# Designing an antibody Fv against ThiS, mutant by mutant

The most distinctive residue at this site is the target's last, a glycine at the tip of a Gly-Gly tail. The target is ThiS, a bacterial sulfur carrier protein. Every structure and effect below is computed, with outcomes judged by how a prediction model rates the interface.

Target sequence: MTVNGDPRDVPADCTVATVVAEAGVAPDERGVAVAVDGDVVPRSRWAATPLNPEARVEVLRATAGG

Starting Fv: VH: EVQLVESGPGLVQPSQSLSITCTVSGFSGKYPFDHWVRQSPGKGLEWLGVILMTGEELYNAAFISRLSITKDNSKSQVFFKMNSLQPNDTAVYYCDRAGGGKDSTEYWGQGTLVTVSA VL: DVLMTQSPLSLPVSLGDQASISCRSSQTVLNSGSNNLLEWYLQKPGQSPKLLIYKASNRAYGVPDRFSGSGSGTDFTLKISRVEAEDLGVYYCFQYLHNPFTFGGGTKLEIK

Predicted starting complex, target first:
Amino acid sequence: MTVNGDPRDVPADCTVATVVAEAGVAPDERGVAVAVDGDVVPRSRWAATPLNPEARVEVLRATAGG
Amino acid sequence: EVQLVESGPGLVQPSQSLSITCTVSGFSGKYPFDHWVRQSPGKGLEWLGVILMTGEELYNAAFISRLSITKDNSKSQVFFKMNSLQPNDTAVYYCDRAGGGKDSTEYWGQGTLVTVSA
Amino acid sequence: DVLMTQSPLSLPVSLGDQASISCRSSQTVLNSGSNNLLEWYLQKPGQSPKLLIYKASNRAYGVPDRFSGSGSGTDFTLKISRVEAEDLGVYYCFQYLHNPFTFGGGTKLEIK
């Protein structure tokens, strides 16, 4: 699995919410978008979207540089 | 070439609403973040809010009671509406699109001056 | 709100000088993922702001390597190694960790 191009180990029961928290996004932090393999995952689905070992995750913040 | 153009009323009477349209052309990114920022001579730059590609909205708390940001992706337009304007809302209003990703790019409109008469 | 305090407010220089601009935040802008959510902008006279530096130290696309950002947490510096005429204008720092996102008051870089 990659997060913003960096390799990551995939823990058991890893979801988009797991990766977002590891990227330093606070639980109530807004203005963050996530894409998995190029598809945007809405915030309402972060906790319910599982990640496989080959997933390409992009965690994007509201300004340039992601 | 990416261009953002703000279209607004110029002059607004006190207590009335302001509507500005930002029209975006030439943008090819997938993850736009559309910000609104204003600049006044005495207060400098103030961030007002952002709308994401998903339609998620985030507002400056000082403005949340009177500000609405919406968009129409099919027309490549972002809409700014602010109610109950007063003279201290006189400023240049900018739309600003951040594209997200590793190579940072941001695109700003040239701004539109909004004057609220005294 | 997070207060972003810039110094100096005005920085007169000769062309070719090194310039250094400070930005201090009233709260840390270092997030739990060890990213400093701080940007630098330049606004030239009659123009919109333009991004120079993101995440405290990364040059935006097309920004010359004479610009460098440094610092962490609450204290940040923008340096220009050799000032050129095109570098003149007002520099702003900007934080985007805490809502509302806030700009500094600006530092005007101008000719002596």

Numbering is sequential along each chain. Binder residues are marked heavy or light, and all others belong to ThiS. Each mutant is built on and compared with the current lead, initially the starting Fv.

## 1. Heavy F33W with heavy K102R and light S32I

Predicted affinity is much lower. In the lead, heavy Phe33 lies against Leu60, Arg61 and Ala62, light Ser32 hydrogen-bonds to the Gly24 backbone, and heavy Lys102 has no steady partner. The mutant cannot be placed reliably. Tryptophan may crowd the strand, and isoleucine lacks serine's hydroxyl.

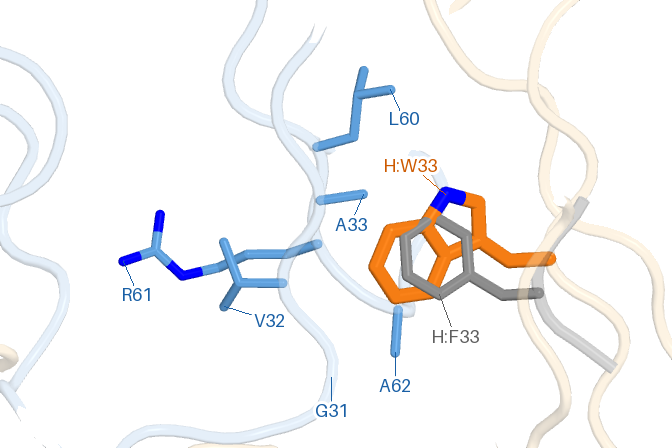
Heavy F33W near Leu60, Arg61 and Ala62, with the old side chain gray, the new one orange and the target blue. The close-ups each come from a single predicted structure, whose polar contacts are dashed; only those that persist from model to model count as bonds in the text.

## 2. Heavy E56S with light G33N

This pair is predicted to impair binding severely, leaving no dependable pose. Heavy Glu56 forms salt bridges with Arg30 and Arg43, which neutral serine cannot replace. That seems the likelier cause, since light Gly33 only grazes Ala23 and Gly24.

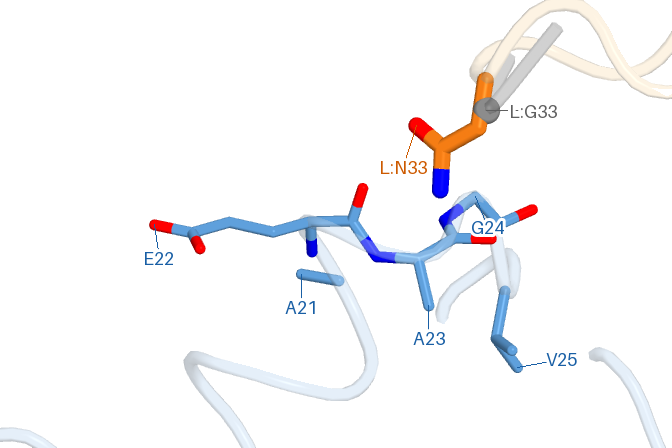
Light G33N near Ala23 and Gly24, overlaid on the lead's pose.

## 3. Heavy Y31F with light N31R/Y54P/F101Y

Predicted affinity is about the same, so the lead stays. Heavy Phe31 loses tyrosine's hydrogen bond to Glu58 but still covers Ala35, Val40 and Leu60, suggesting that the ring matters more than the hydroxyl. Light Arg31 meets Arg61 despite their like charges, light Pro54 loosens contact with Gly65, and light Tyr101 remains marginal.

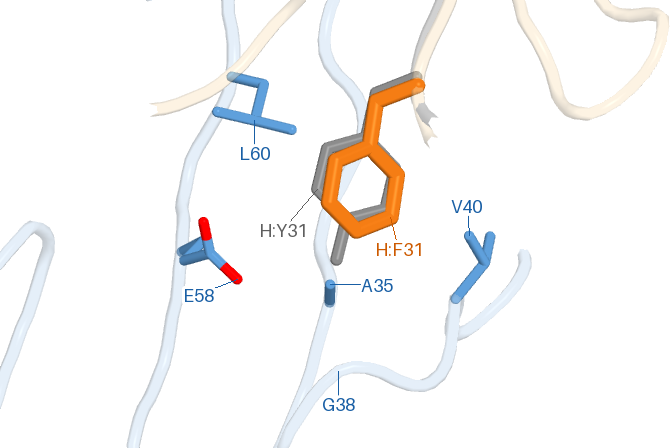
Heavy Y31F among Ala35, Val40, Glu58 and Leu60.

## 4. Heavy L52F/T54W/L58Y

These mutations are predicted to diminish binding sharply. In the lead, heavy Leu52 rests on Gly31 and Val32, heavy Leu58 rests on Arg30, and heavy Thr54 brushes Val40. The mutant's placement is uncertain, perhaps because CDR-H2 has no room for so much aromatic bulk.

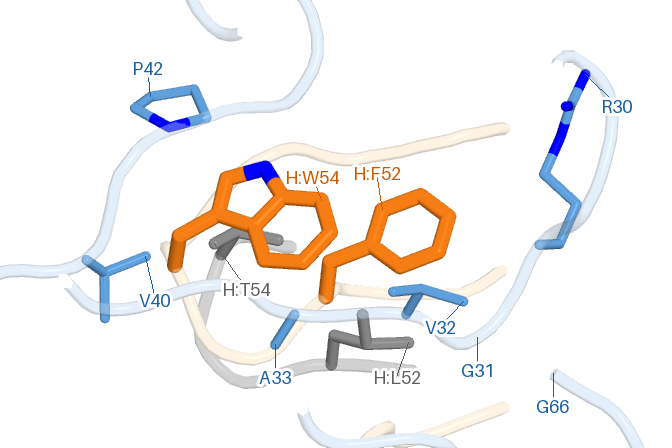
Heavy L52F/T54W near Gly31, Val32 and Val40.

## 5. Heavy H35K/L52W/K102A with light F94T

Predicted affinity is lower, and the pose is unreliable. The mutant replaces heavy His35, which hydrogen-bonds to the Ala62 backbone, and again enlarges heavy Leu52. Either could be responsible, whereas heavy Lys102 and light Phe94 have little contact to lose.

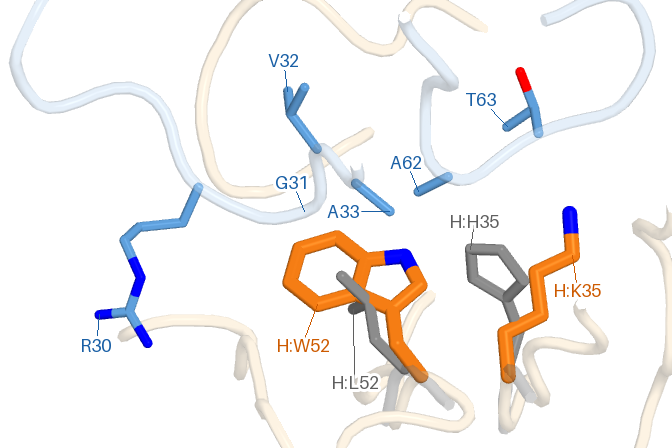
Heavy L52W/H35K near Gly31, Val32 and Ala62, overlaid on the lead's pose.

## 6. Light G33K/Y96S

The pair is predicted to improve binding and becomes the current lead. Light Lys33 reaches further than glycine, lying against Ala23 and hydrogen-bonding to the Glu22 backbone, though it approaches the positive Arg8. Light Ser96 gives up tyrosine's contact with Arg61 but keeps a hydrogen bond to Thr63. Some neighboring packing disappears too, so the contacts only partly explain the gain.

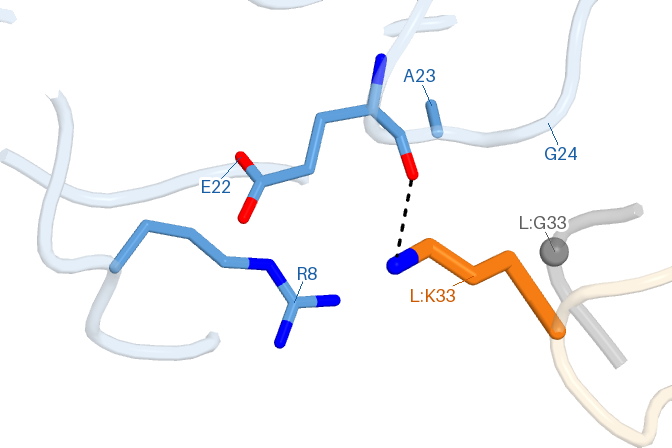
Light G33K near Arg8, Glu22 and Ala23.

## 7. Heavy G100A with light S32V/Y54S/F94S

Predicted binding is essentially unchanged, and the lead stands. Heavy Ala100 adds packing on Leu60, while light Ser54 loses tyrosine's contact with Ala64 and Gly65. Light positions 32 and 94 contribute little before or after, and heavy His35 lets go of Ala62. Gains and losses may cancel.

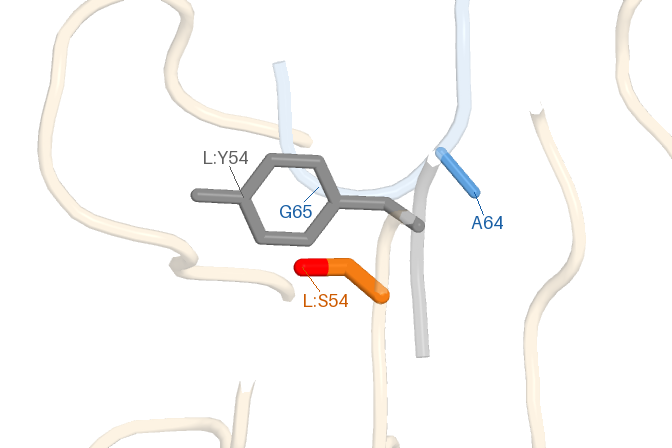
Light Y54S beside Ala64 and Gly65.

## 8. Heavy L58N with light S96G

Here predicted affinity is lower. Heavy Asn58 still meets Arg30, but its polar amide may suit the arginine's hydrocarbon stem less well than leucine does. Light Gly96 drops serine's hydrogen bond to Thr63, and light Lys33 loses its bond to Glu22. Neither mutation can be singled out.

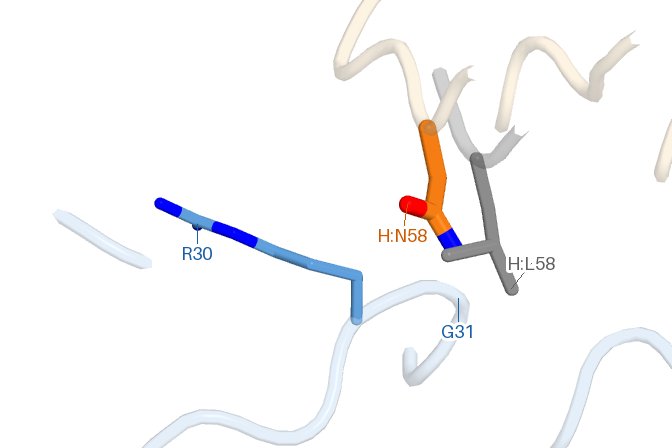
Heavy L58N beside Arg30 and Gly31.

## 9. Heavy V50I/G101T

Together these are predicted to impair binding greatly, and no trustworthy pose emerges. Heavy Val50 already touches Ala62, so isoleucine may overfill the space. Heavy Gly101 skims Leu60, Gly65 and Gly66, and a branched threonine could distort its loop.

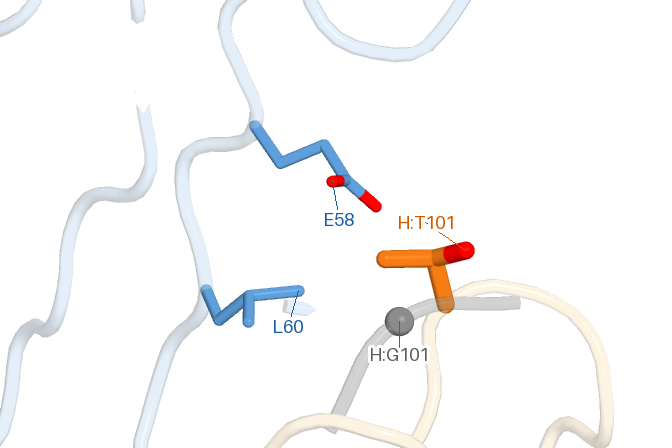
Heavy G101T near Glu58 and Leu60.

## 10. Heavy Y31E/F33L/H35M/T54Y

Predicted affinity is far lower, with no credible placement. The mutant removes the CDR-H1 rings that cover Val40 and Leu60 through Ala62, and enlarges heavy Thr54. Heavy Glu31 would also bring a negative charge to a greasy patch beside Glu58, a plausible further penalty.

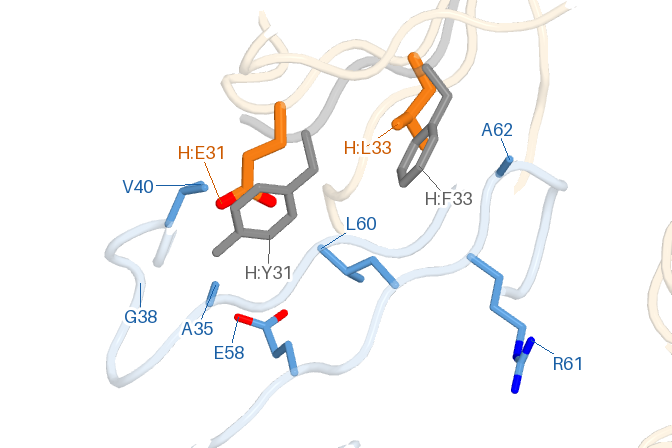
Heavy Y31E/F33L near Val40, Glu58, Leu60 and Ala62, overlaid on the lead's pose.

## 11. Heavy L52D/G100H/S104I/E106V

This set is predicted to boost binding strongly and becomes the current lead. Heavy His100, replacing a glycine that merely grazes Leu60, packs against Leu60 and Gly66 and hydrogen-bonds to the Gly66 backbone. Heavy Ile104 covers Ala64 and Gly65, where serine has no steady contact. Heavy Asp52 surrenders leucine's packing, and heavy position 106 stays marginal.

A closer grip on the tail is the likeliest explanation, though no mutation is tested alone. Such small residues leave their backbone accessible, so the binder's side chains can come right up to it.

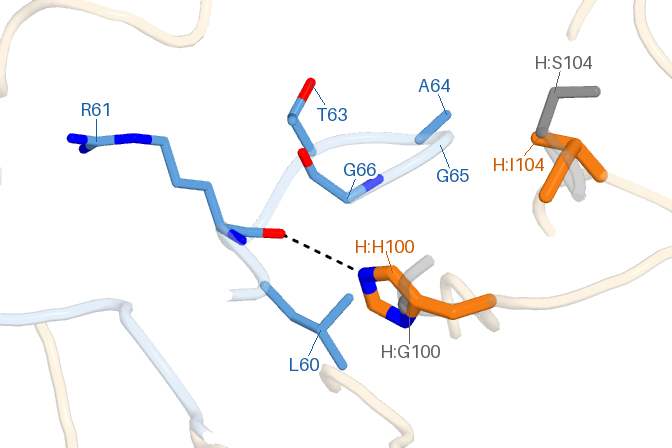
Heavy G100H/S104I against Leu60, Ala64, Gly65 and Gly66.

## 12. Heavy K30R/D52K with light E39Y/K55I

The combination is predicted to diminish binding heavily, and the pose becomes uncertain. In the lead, light Glu39 hydrogen-bonds to Thr63 and the Ala64 backbone, and light Lys55 to the Gly65 and Gly66 backbone. Their replacements probably disrupt this polar network. Heavy Lys30 and Asp52 make only faint contact, although the charge reversal at heavy 52 could also matter.

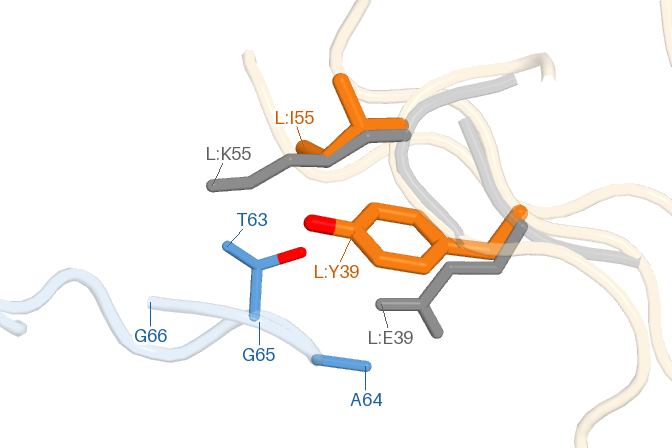
Light E39Y/K55I along Thr63 to Gly66, overlaid on the lead's pose.

## 13. Heavy D52N/T54P/I104R

Predicted affinity is much lower, again without a reliable pose. Arginine replaces the nonpolar cover that heavy Ile104 gives Ala64 and Gly65. Proline replaces heavy Thr54, which now rests on Pro42, and may bend CDR-H2. Heavy Asn52 removes a charge at a position with little contact.

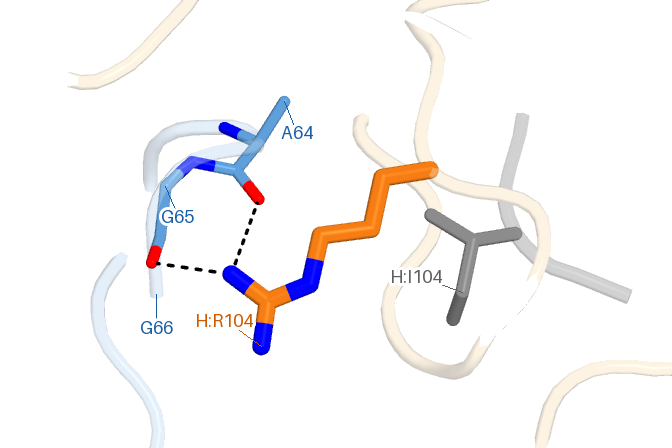
Heavy I104R beside Ala64, Gly65 and Gly66.

## 14. Heavy F33I/D52W/G99A with light L37F

A large drop in affinity is predicted. Heavy Ile33 keeps only Ala62, losing phenylalanine's contacts with Ala33, Leu60 and Arg61. Heavy Trp52 reaches Gly31, Arg61 and Ala62 and bonds to the Leu60 backbone, light Phe37 meets Arg61, and heavy Ala99 stays marginal. Meanwhile heavy Tyr31 slips off Val40, and heavy Glu56 loses its packing on Arg30. The new contacts apparently come at the expense of better ones.

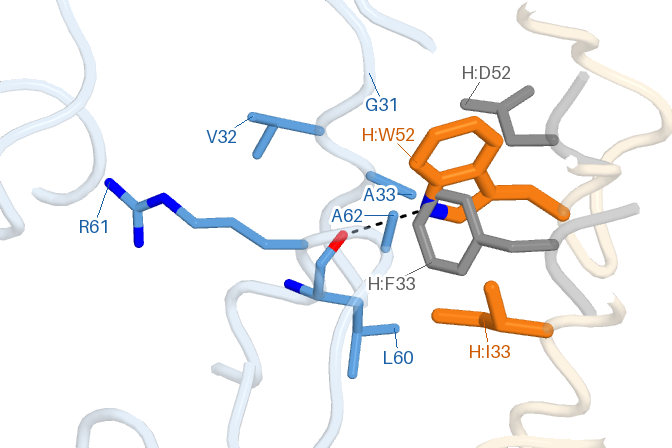
Heavy F33I/D52W near Gly31, Ala33 and Leu60 through Ala62.

## 15. Heavy M53P with light S32G/S96G

Predicted affinity is higher, making this the current lead. Heavy Pro53 packs on Ala33, whereas methionine lies against Val40. Light Gly32 loses a faint contact, and light Gly96 loses the Thr63 hydrogen bond. Elsewhere, heavy His35 regains the Ala62 backbone, heavy Ala98 meets Thr63, and heavy Gly99 bonds backbone to backbone with Gly65, while light Lys33 releases Glu22 and Ala23.

The target seems to settle toward the heavy chain. Light S96G also appears in mutant 8, so its effect may depend on its companions.

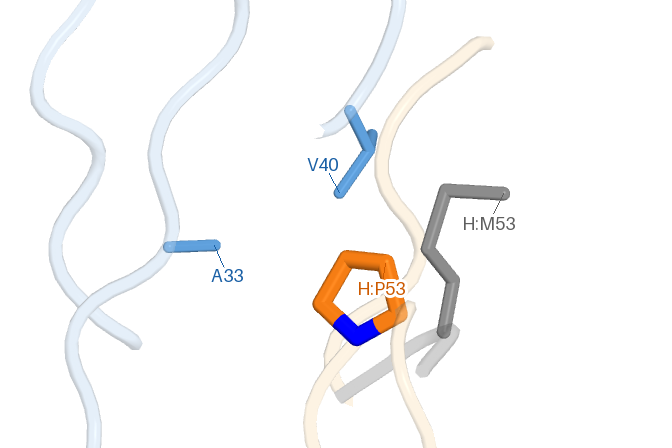
Heavy M53P near Ala33 and Val40.

## The final design

Mutant 15 is the best overall, with predicted affinity far higher than the start and a confidently modelled interface. It carries heavy L52D/M53P/G100H/S104I/E106V and light S32G/G33K/Y96G.

Final Fv: VH: EVQLVESGPGLVQPSQSLSITCTVSGFSGKYPFDHWVRQSPGKGLEWLGVIDPTGEELYNAAFISRLSITKDNSKSQVFFKMNSLQPNDTAVYYCDRAGHGKDITVYWGQGTLVTVSA VL: DVLMTQSPLSLPVSLGDQASISCRSSQTVLNGKSNNLLEWYLQKPGQSPKLLIYKASNRAYGVPDRFSGSGSGTDFTLKISRVEAEDLGVYYCFQGLHNPFTFGGGTKLEIK

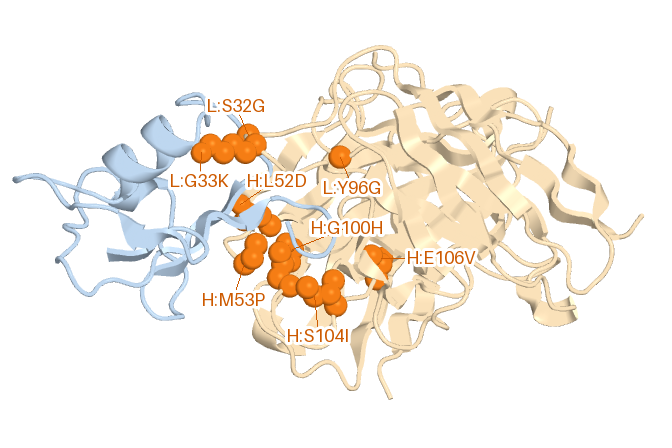
The final complex, with ThiS pale blue, the Fv pale orange and side chains that differ from the start as orange spheres.

## What ThiS wants from a binder

The predictions favor aromatic rings over the target's strands: tyrosine or phenylalanine at heavy 31 for Ala35, Val40 and Leu60, and phenylalanine at heavy 33 for Ala33 and Leu60 through Ala62. They also favor an acidic heavy 56 facing Arg30 and Arg43.

Along the tail, the preferred arrangement combines packing with hydrogen bonds to the target's backbone. Heavy His100 and Ile104 provide cover, while heavy His35, Gly99 and His100 and light Glu39 and Lys55 supply the bonds. Light 54 and 96 look more permissive.

The models disfavor mutants that put aromatics at heavy 52 or 54, replace heavy Phe33, enlarge heavy Val50 and Gly101 together, or remove the charged partners of the arginines and tail. Every mutant combines mutations, so these preferences remain inferences.